# Reading a binder interface: a nucleotidyltransferase domain and a three-helix minibinder

## The target and its site

The target is a nucleotidyltransferase domain-containing protein from Salinispora. Enzymes of this broad family transfer nucleotide groups onto their substrates.

Target sequence: MKLAPIRRCLQEHLGTAVSAAFVYGSVATGRDGPGSDLDCFVLTRWDLDRPQRRRAQAGFAALQRALGFTPDCDYPVELFSTHACRAILEGSALAAIIARASTCGIAPHTAQSDETEVLRSLLDQRLVVTHSSCLDQLTEQARALVRRTAHDPSALLRALGLDRAPQARI

The binder is a minibinder of 64 residues, built mainly from three helices.

Starting binder sequence: MVTREELRIVLRELFYDASSEDFEDVLEEVMADFGVTLESRIDQDRALEIILEMRKRLKELASQ

Modelled complex:
Amino acid sequence: MKLAPIRRCLQEHLGTAVSAAFVYGSVATGRDGPGSDLDCFVLTRWDLDRPQRRRAQAGFAALQRALGFTPDCDYPVELFSTHACRAILEGSALAAIIARASTCGIAPHTAQSDETEVLRSLLDQRLVVTHSSCLDQLTEQARALVRRTAHDPSALLRALGLDRAPQARI
Amino acid sequence: MVTREELRIVLRELFYDASSEDFEDVLEEVMADFGVTLESRIDQDRALEIILEMRKRLKELASQ
Repeated sequence: MKLAPIRRCLQEHLGTAVSAAFVYGSVATGRDGPGSDLDCFVLTRWDLDRPQRRRAQAGFAALQRALGFTPDCDYPVELFSTHACRAILEGSALAAIIARASTCGIAPHTAQSDETEVLRSLLDQRLVVTHSSCLDQLTEQARALVRRTAHDPSALLRALGLDRAPQARI
Repeated sequence: MVTREELRIVLRELFYDASSEDFEDVLEEVMADFGVTLESRIDQDRALEIILEMRKRLKELASQ
């Protein structure tokens, strides 16, 4: 897997906002086939505005096509700020808001949640494109979460704020 | 208290069935109308108000 095109894409569209980035999923494990997308996860130092997010998404879609992949039409790249990832892994503030919404009949689809995607991507076998100490810290936070919930699948769902939805694929 | 991006994550999950274009368009409109910037901190009551407004606008858009 050649990482230089990915680094150029990050520099061109996100520049110094990039804290860390990695490839995960089928490409990182060598299990990619015809029609695979390129699963890339980017940690940003700060929250991005919509023009920056849109530009990065368009840039990654173009990158995937240039490399022979089929980009996801919704979100060609996973973009999260470091503090948003920490909030997901801590779960409590987001869980409280989700619980309030459910009293009004609005519930998430937990099997496809960003919370589970962040957790899986941090723990998956990966190819690091851009490293930072923030990536190491988040990776260890994710590992610690899994260790302390290993004896009870419901405990993991509660820690992520997803304990209302037994359909989650964790 | 949550940031705009943290709330956006929750909103995306709550409105998972909206297309990315519709979601992002409505999100920008609602955030602007509520005066939420990248620097804002949003309490749970305000977050719920935003969630309910998001639902209203996404339902209206889906009915067109």

Every structure here is computed, and so is every effect on binding: these are predictions, not measurements.

The site on the target is mixed in character. A nonpolar stretch runs through A84, A87, I88, L94, I97, I98 and A101, continuing to I106 and P108. Charged residues surround it: the basic R50, R53 and R100, and the acidic D47, D49, D74, D114 and E115. Helix 1 of the binder lies along the nonpolar stretch, helix 2 faces R50 and the D74–Y75 pair, and helix 3 covers I97, R100 and C104. Each variant below is compared with the parent sequence, meaning the best design up to that point.

## Helix 3 beside R100

The first substitution is L48→A, in helix 3 of the binder. The variant is predicted to show far weaker binding than the parent sequence. In the parent, the leucine lies against the target's R100. For A48 the model gives no placement reliable enough to read contacts from. A likely reason is size: alanine offers much less nonpolar surface than leucine. The parent sequence stays as it is.

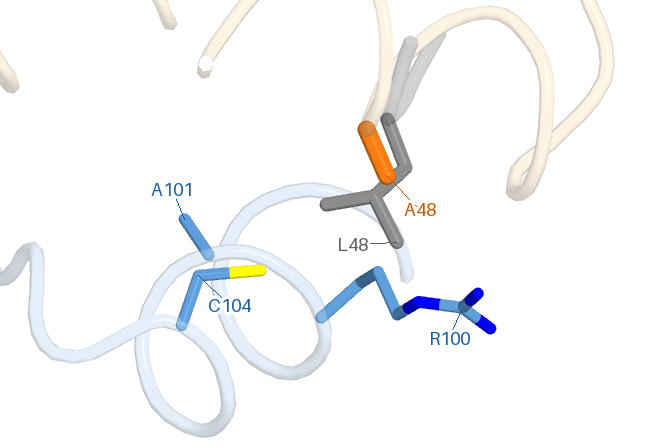
Close-up of L48→A, with the old side chain in gray, the new one in orange and the target's R100, A101 and C104 in blue. Only one of the repeated predictions is pictured each time, with dashes for its possible hydrogen bonds; the discussion ignores those that don't recur across predictions.

The next variant carries Q44→E, one helical turn before L48. The predicted consequence is strengthened binding. Q44 has only marginal contact with the target's A96, I97 and R100, whereas E44 forms a salt bridge with R100. The binder's D45 already pairs with the same arginine, which now has two acidic partners. The gain plausibly comes from placing a negative charge beside a positive one. This variant becomes the new parent sequence, with E44 carried forward.

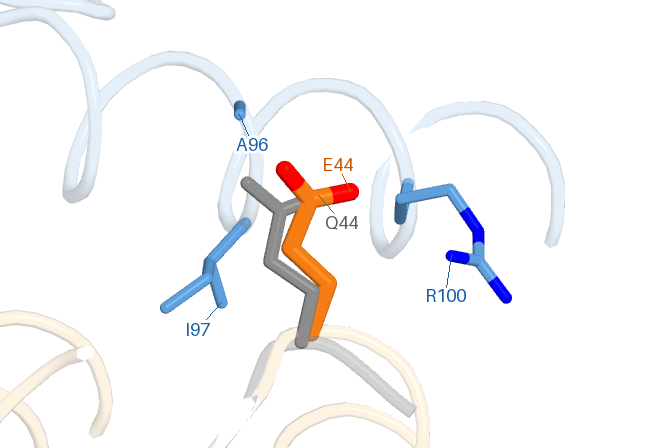
Close-up of Q44→E, with the target's A96, I97 and R100.

## Helix 2 at R50, and the loop before helix 3

The substitution E28→D shortens an acidic side chain in helix 2. It is predicted, relative to the parent sequence, to be about neutral for binding the target. E28 rests against the target's R50, and D28 forms a salt bridge with it. Elsewhere, the binder's R8 and E24 gain contacts with R53 and E24 also touches R50, while E5 loses its hydrogen bond to the backbone of S81 and its contact with A84. These gains and losses may roughly cancel, and the negative charge facing R50 is kept in any case. The parent sequence keeps E28.

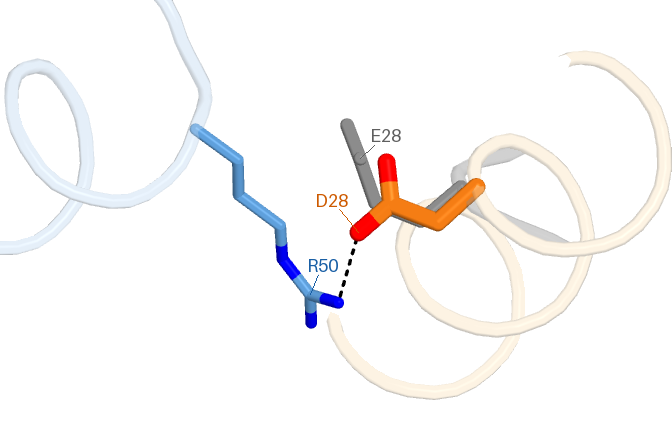
Close-up of E28→D, with the target's R50.

L38→R falls in the loop leading to helix 3. In this variant, recognition of the target is predicted to be poorer than in the parent sequence. L38 sits against the target's D49, while R38 finds no lasting contact, even though the target's D47 and D49 are both acidic and close by. Three contacts appear elsewhere, including a salt bridge from the binder's R12 to the target's E78, yet they do not seem to make up the difference. The lost leucine contact is the simplest explanation. L38 remains in the parent.

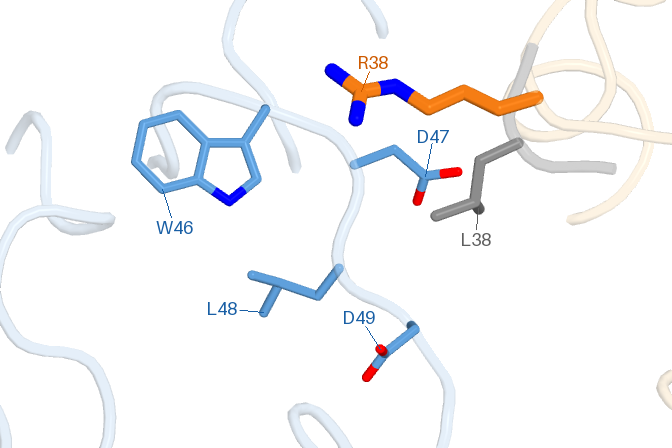
Close-up of L38→R, with the target's W46, D47, L48 and D49.

## Helix 1 and the turn that follows it

The binder is now altered by R12→E, in the middle of helix 1. Its predicted grip on the target is thereby much loosened. R12 lies against the target's Y75 and forms a salt bridge with D114. The model cannot place E12 with confidence, so no new contacts can be described. Charge offers a likely reason, since a glutamate would put a negative group where the arginine pairs with an acidic residue. The parent sequence keeps R12.

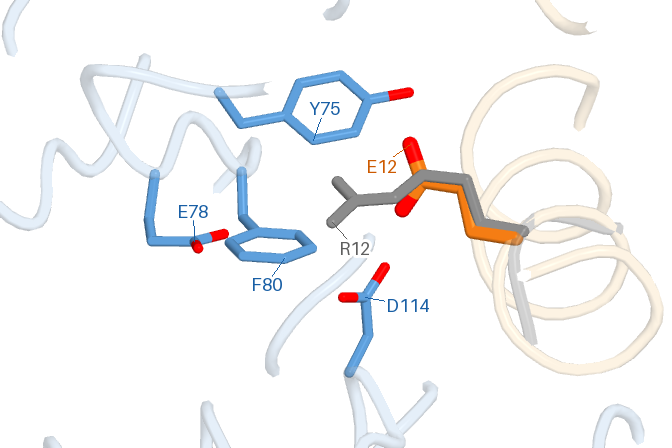
Close-up of R12→E, laid onto the earlier design's pose, with the target's Y75, E78, F80 and D114.

Two substitutions come together next: E5→K near the start of helix 1, and Y16→V in the turn after it. This variant is expected to show far weaker predicted binding than the parent sequence. E5 touches the target's D47 and A84 and hydrogen-bonds to the backbone of S81, despite the like charge of D47 nearby. Y16 lies against H109. Neither new side chain has a trustworthy placement. Charge alone would favor a lysine near D47, so simple electrostatics does not explain the result, and the pair cannot be separated. Neither substitution is kept.

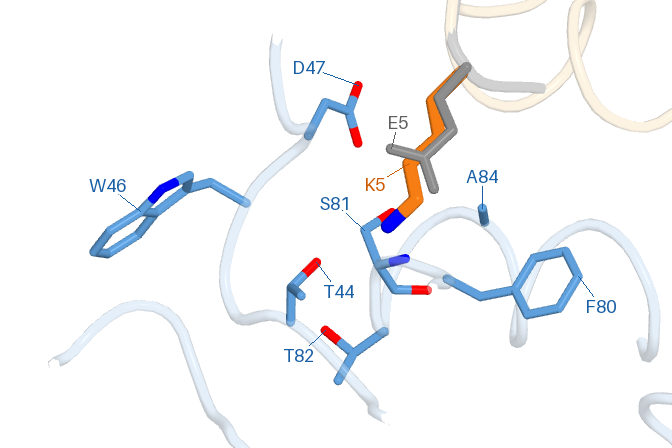
Close-up of E5→K, laid onto the earlier design's pose, with the target's T44, W46, D47, F80, S81, T82 and A84.

Y16→G and S20→K also arrive as a pair, one in the turn and one in helix 2. The predicted consequence is strengthened binding. G16 keeps only a trace of the contact that Y16 makes with the target's H109. K20 gives up the hydrogen bond that S20 makes to D74, but still rests against D74 and Y75. A positive lysine beside an acidic residue is chemically sensible and may contribute, though no salt bridge is seen and the two effects are not isolated. Both substitutions enter the new parent sequence.

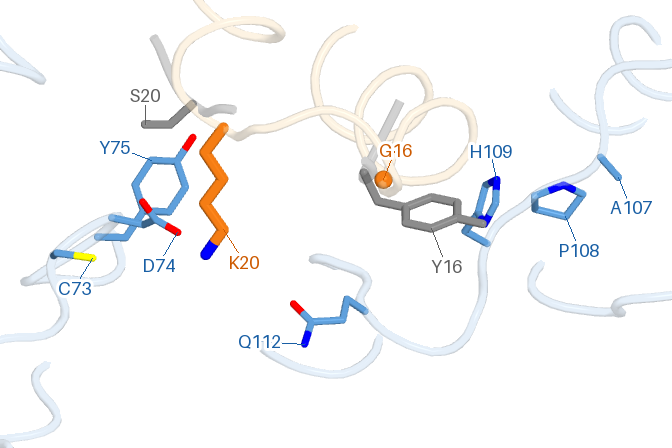
Close-up of S20→K and Y16→G, with the target's C73, D74, Y75, A107, P108, H109 and Q112.

The following variant combines R12→N with K20→F. Together they are predicted, relative to the parent sequence, to be highly detrimental to binding the target. N12 replaces the salt bridge to the target's D114 with a hydrogen bond and no longer touches Y75. F20 lies against D74 and Y75, just as K20 does. Among the changes elsewhere, the binder's E24 loses its hydrogen bond to Y75 and L38 its contact with D49. The missing charge at position 12 is a plausible cause, but the pair leaves the share of each substitution open. R12 and K20 both stay.

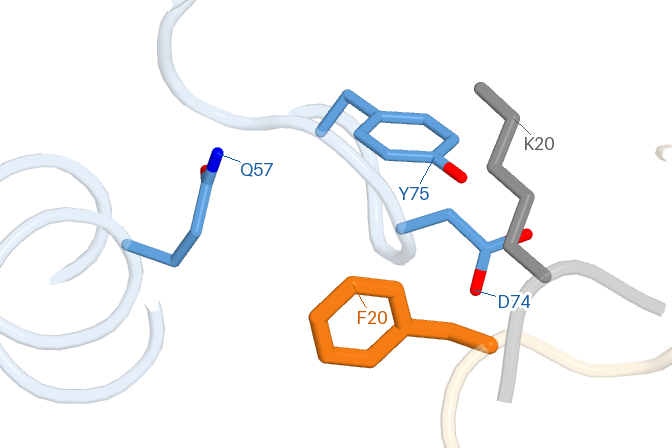
Close-up of K20→F, with the target's Q57, D74 and Y75.

## Charged positions on all three helices

E28→R reverses the charge at a helix 2 position. In this variant, recognition of the target is predicted to be far poorer than in the parent sequence. E28 rests against the target's R50, and R28 has no dependable placement. Two positive side chains facing each other would be expected to repel. That reading agrees with the near-neutral E28→D, which keeps the negative charge. E28 is retained.

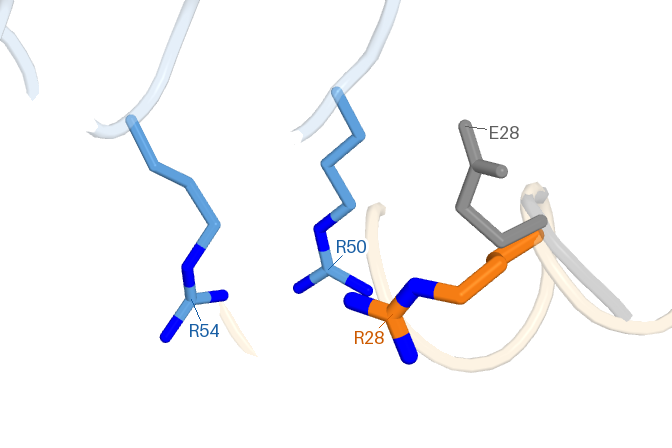
Close-up of E28→R, laid onto the earlier design's pose, with the target's R50 and R54.

R12→V puts a nonpolar side chain at the helix 1 position that faces D114. The binder's predicted grip on the target is thereby much loosened. R12 touches Y75 and D114 and holds a salt bridge with D114, while V12 cannot be placed reliably. Valine has no charge to offer D114, which probably matters here. The parent sequence keeps its arginine.

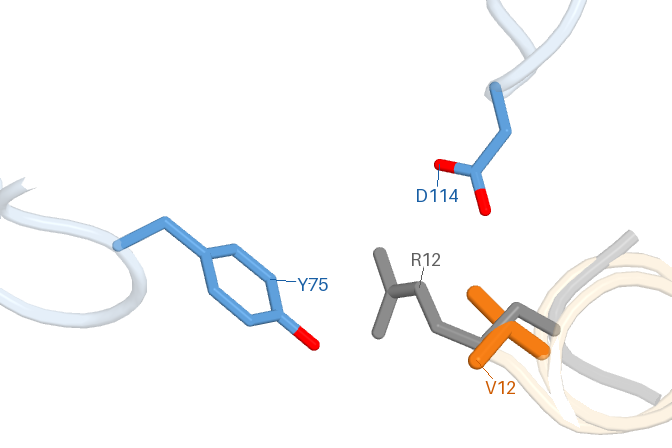
Close-up of R12→V, with the target's Y75 and D114.

D45→E and L48→F are made together in helix 3. This variant is predicted to show far weaker binding than the parent sequence. E45 keeps the salt bridge to the target's R100, and F48 touches R100 and C104 as L48 does, adding A101. However, the neighboring E44 loses its own salt bridge with R100. That loss may contribute, but the visible contacts do not fully account for so large a drop, and neither substitution can be singled out. Both are set aside.

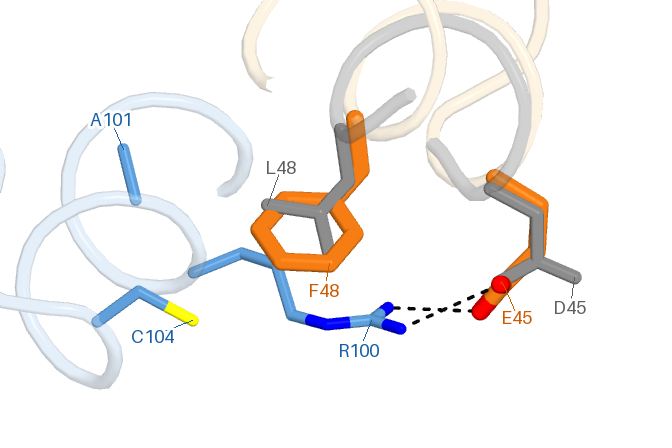
Close-up of L48→F and D45→E, with the target's R100, A101 and C104.

## Along helix 1 and across the core

R8→Y removes a positive charge that sits close to the target's R53. The predicted consequence is greatly weakened binding. Both R8 and Y8 lie against R53, and the binder's R12 gains a salt bridge with E78. Meanwhile, the binder's E13 loses a backbone-to-backbone hydrogen bond with H109. Relieving the like charge would be expected to help, so these contacts leave the result largely unexplained. R8 stays.

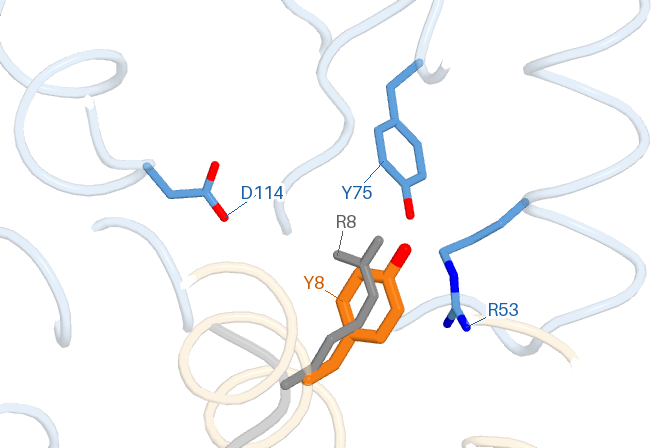
Close-up of R8→Y, with the target's R53, Y75 and D114.

E6→Y introduces a large aromatic side chain near the start of helix 1. It is predicted, relative to the parent sequence, to be highly detrimental to binding the target. E6 lies against the target's H83, A84 and A87, while Y6 has no placement firm enough to interpret. The bulk of tyrosine may be hard to fit here, though the model does not show this directly. E6 is retained.

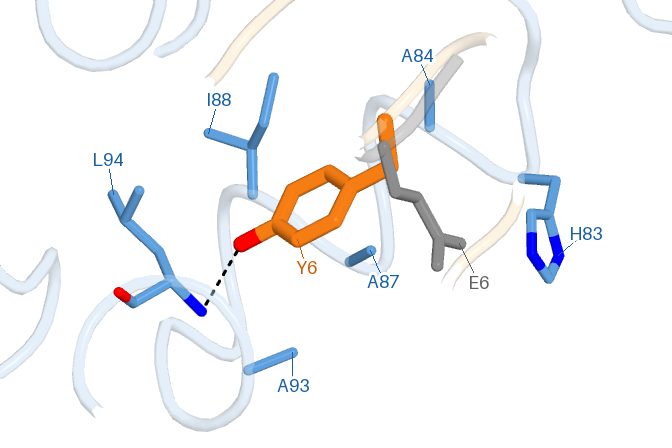
Close-up of E6→Y, with the target's H83, A84, A87, I88, A93 and L94.

D25→L in helix 2 is paired with L52→A in helix 3. In this variant, recognition of the target is predicted to be far poorer than in the parent sequence. D25 forms a salt bridge with the target's R50, and L52 has slight contact with C104 and I106. Neither replacement is placed with confidence. Leucine cannot pair with a charged arginine, which may be part of the cause, but L52→A could matter as well. The parent sequence is unchanged.

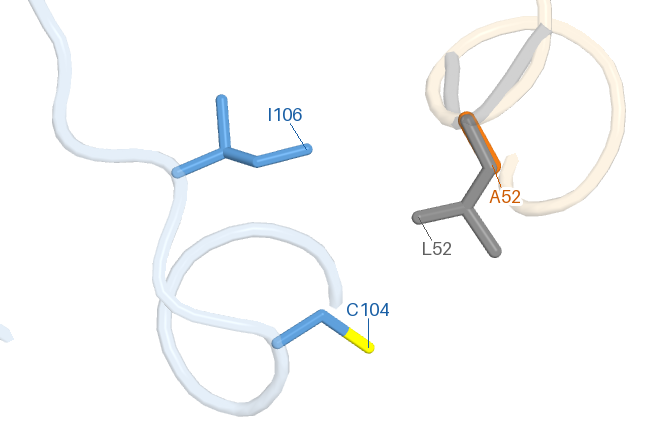
Close-up of L52→A, laid onto the earlier design's pose, with the target's C104 and I106.

E13→R reverses a charge near the end of helix 1. The binder's predicted grip on the target is thereby tightened. E13 touches P108 and shares a backbone-to-backbone hydrogen bond with H109, but sits near the like-charged E115. R13 keeps both contacts, forms a salt bridge with E115, reaches L162, and hydrogen-bonds to the backbone of G161. Exchanging a like charge for an opposite one is the likely reason. R13 joins the parent sequence.

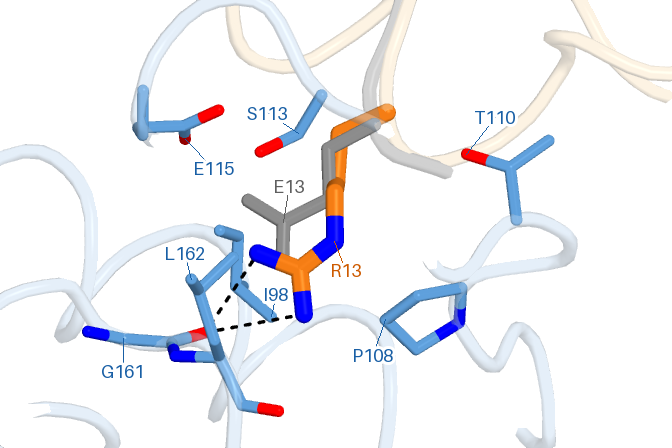
Close-up of E13→R, with the target's I98, P108, T110, S113, E115, G161 and L162.

A47→L enlarges a small side chain in helix 3. The variant is predicted to show far weaker binding than the parent sequence. Both A47 and L47 lie against the target's I97. Around them, the binder's E6, V10 and L38 each lose a contact, with the target's A84, I98 and L48 respectively, while R4, I9 and R13 gain others. The extra bulk may disturb the fit, but the contacts alone do not settle it. A47 stays.

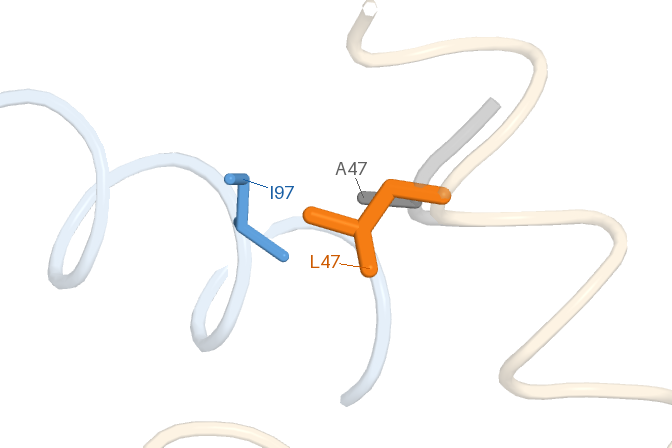
Close-up of A47→L, with the target's I97.

## The best design and what this target wants

The overall best design is the parent sequence carrying E13→R, Y16→G, S20→K and Q44→E. Its predicted binding is far stronger than that of the starting design.

Final binder sequence: MVTREELRIVLRRLFGDASKEDFEDVLEEVMADFGVTLESRIDEDRALEIILEMRKRLKELASQ

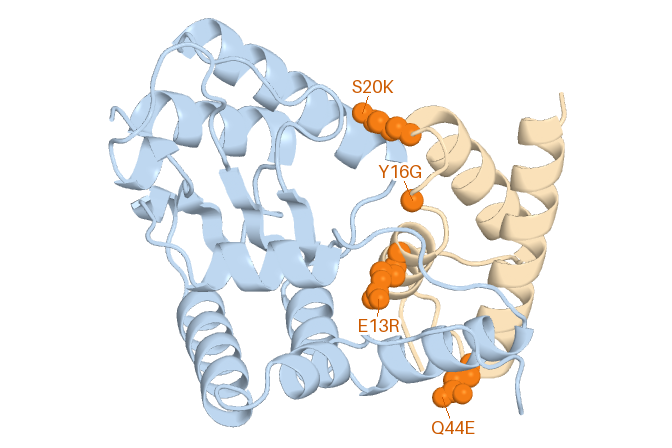
The whole final complex, with the target in pale blue, the binder in pale orange and the side chains that differ from the start as orange spheres.

The predictions favor a binder that matches charge around the rim and keeps well-fitted nonpolar contacts within it. In helix 1, position 12 wants an arginine for the target's D114 and Y75: glutamate and valine are each predicted to be far worse alone, and asparagine is so within a pair. Position 13 also favors arginine, which answers E115. Positions 6 and 8 are best left as glutamate and arginine, since tyrosine is predicted to be costly at either.

In helix 2, position 28 should stay acidic opposite R50. Aspartate is predicted to serve about as well as glutamate, and arginine is to be avoided. D25 and E21 also pair with R50 in the final model, though D25 is tested only alongside another change. Lysine at position 20 suits the surroundings of D74, but its predicted benefit cannot be separated from that of G16.

In helix 3, the target's R100 calls for acidic partners, supplied by E44 and D45. L48 should remain leucine: alanine is predicted to be much worse, and so is phenylalanine, though only in company with D45→E. Position 47 favors a small alanine against I97. In the loop, position 38 is predicted to do better with leucine than with arginine, despite the acidic neighbors. The broader lesson is that a complementary charge seems to help most where the model shows it actually meeting its partner.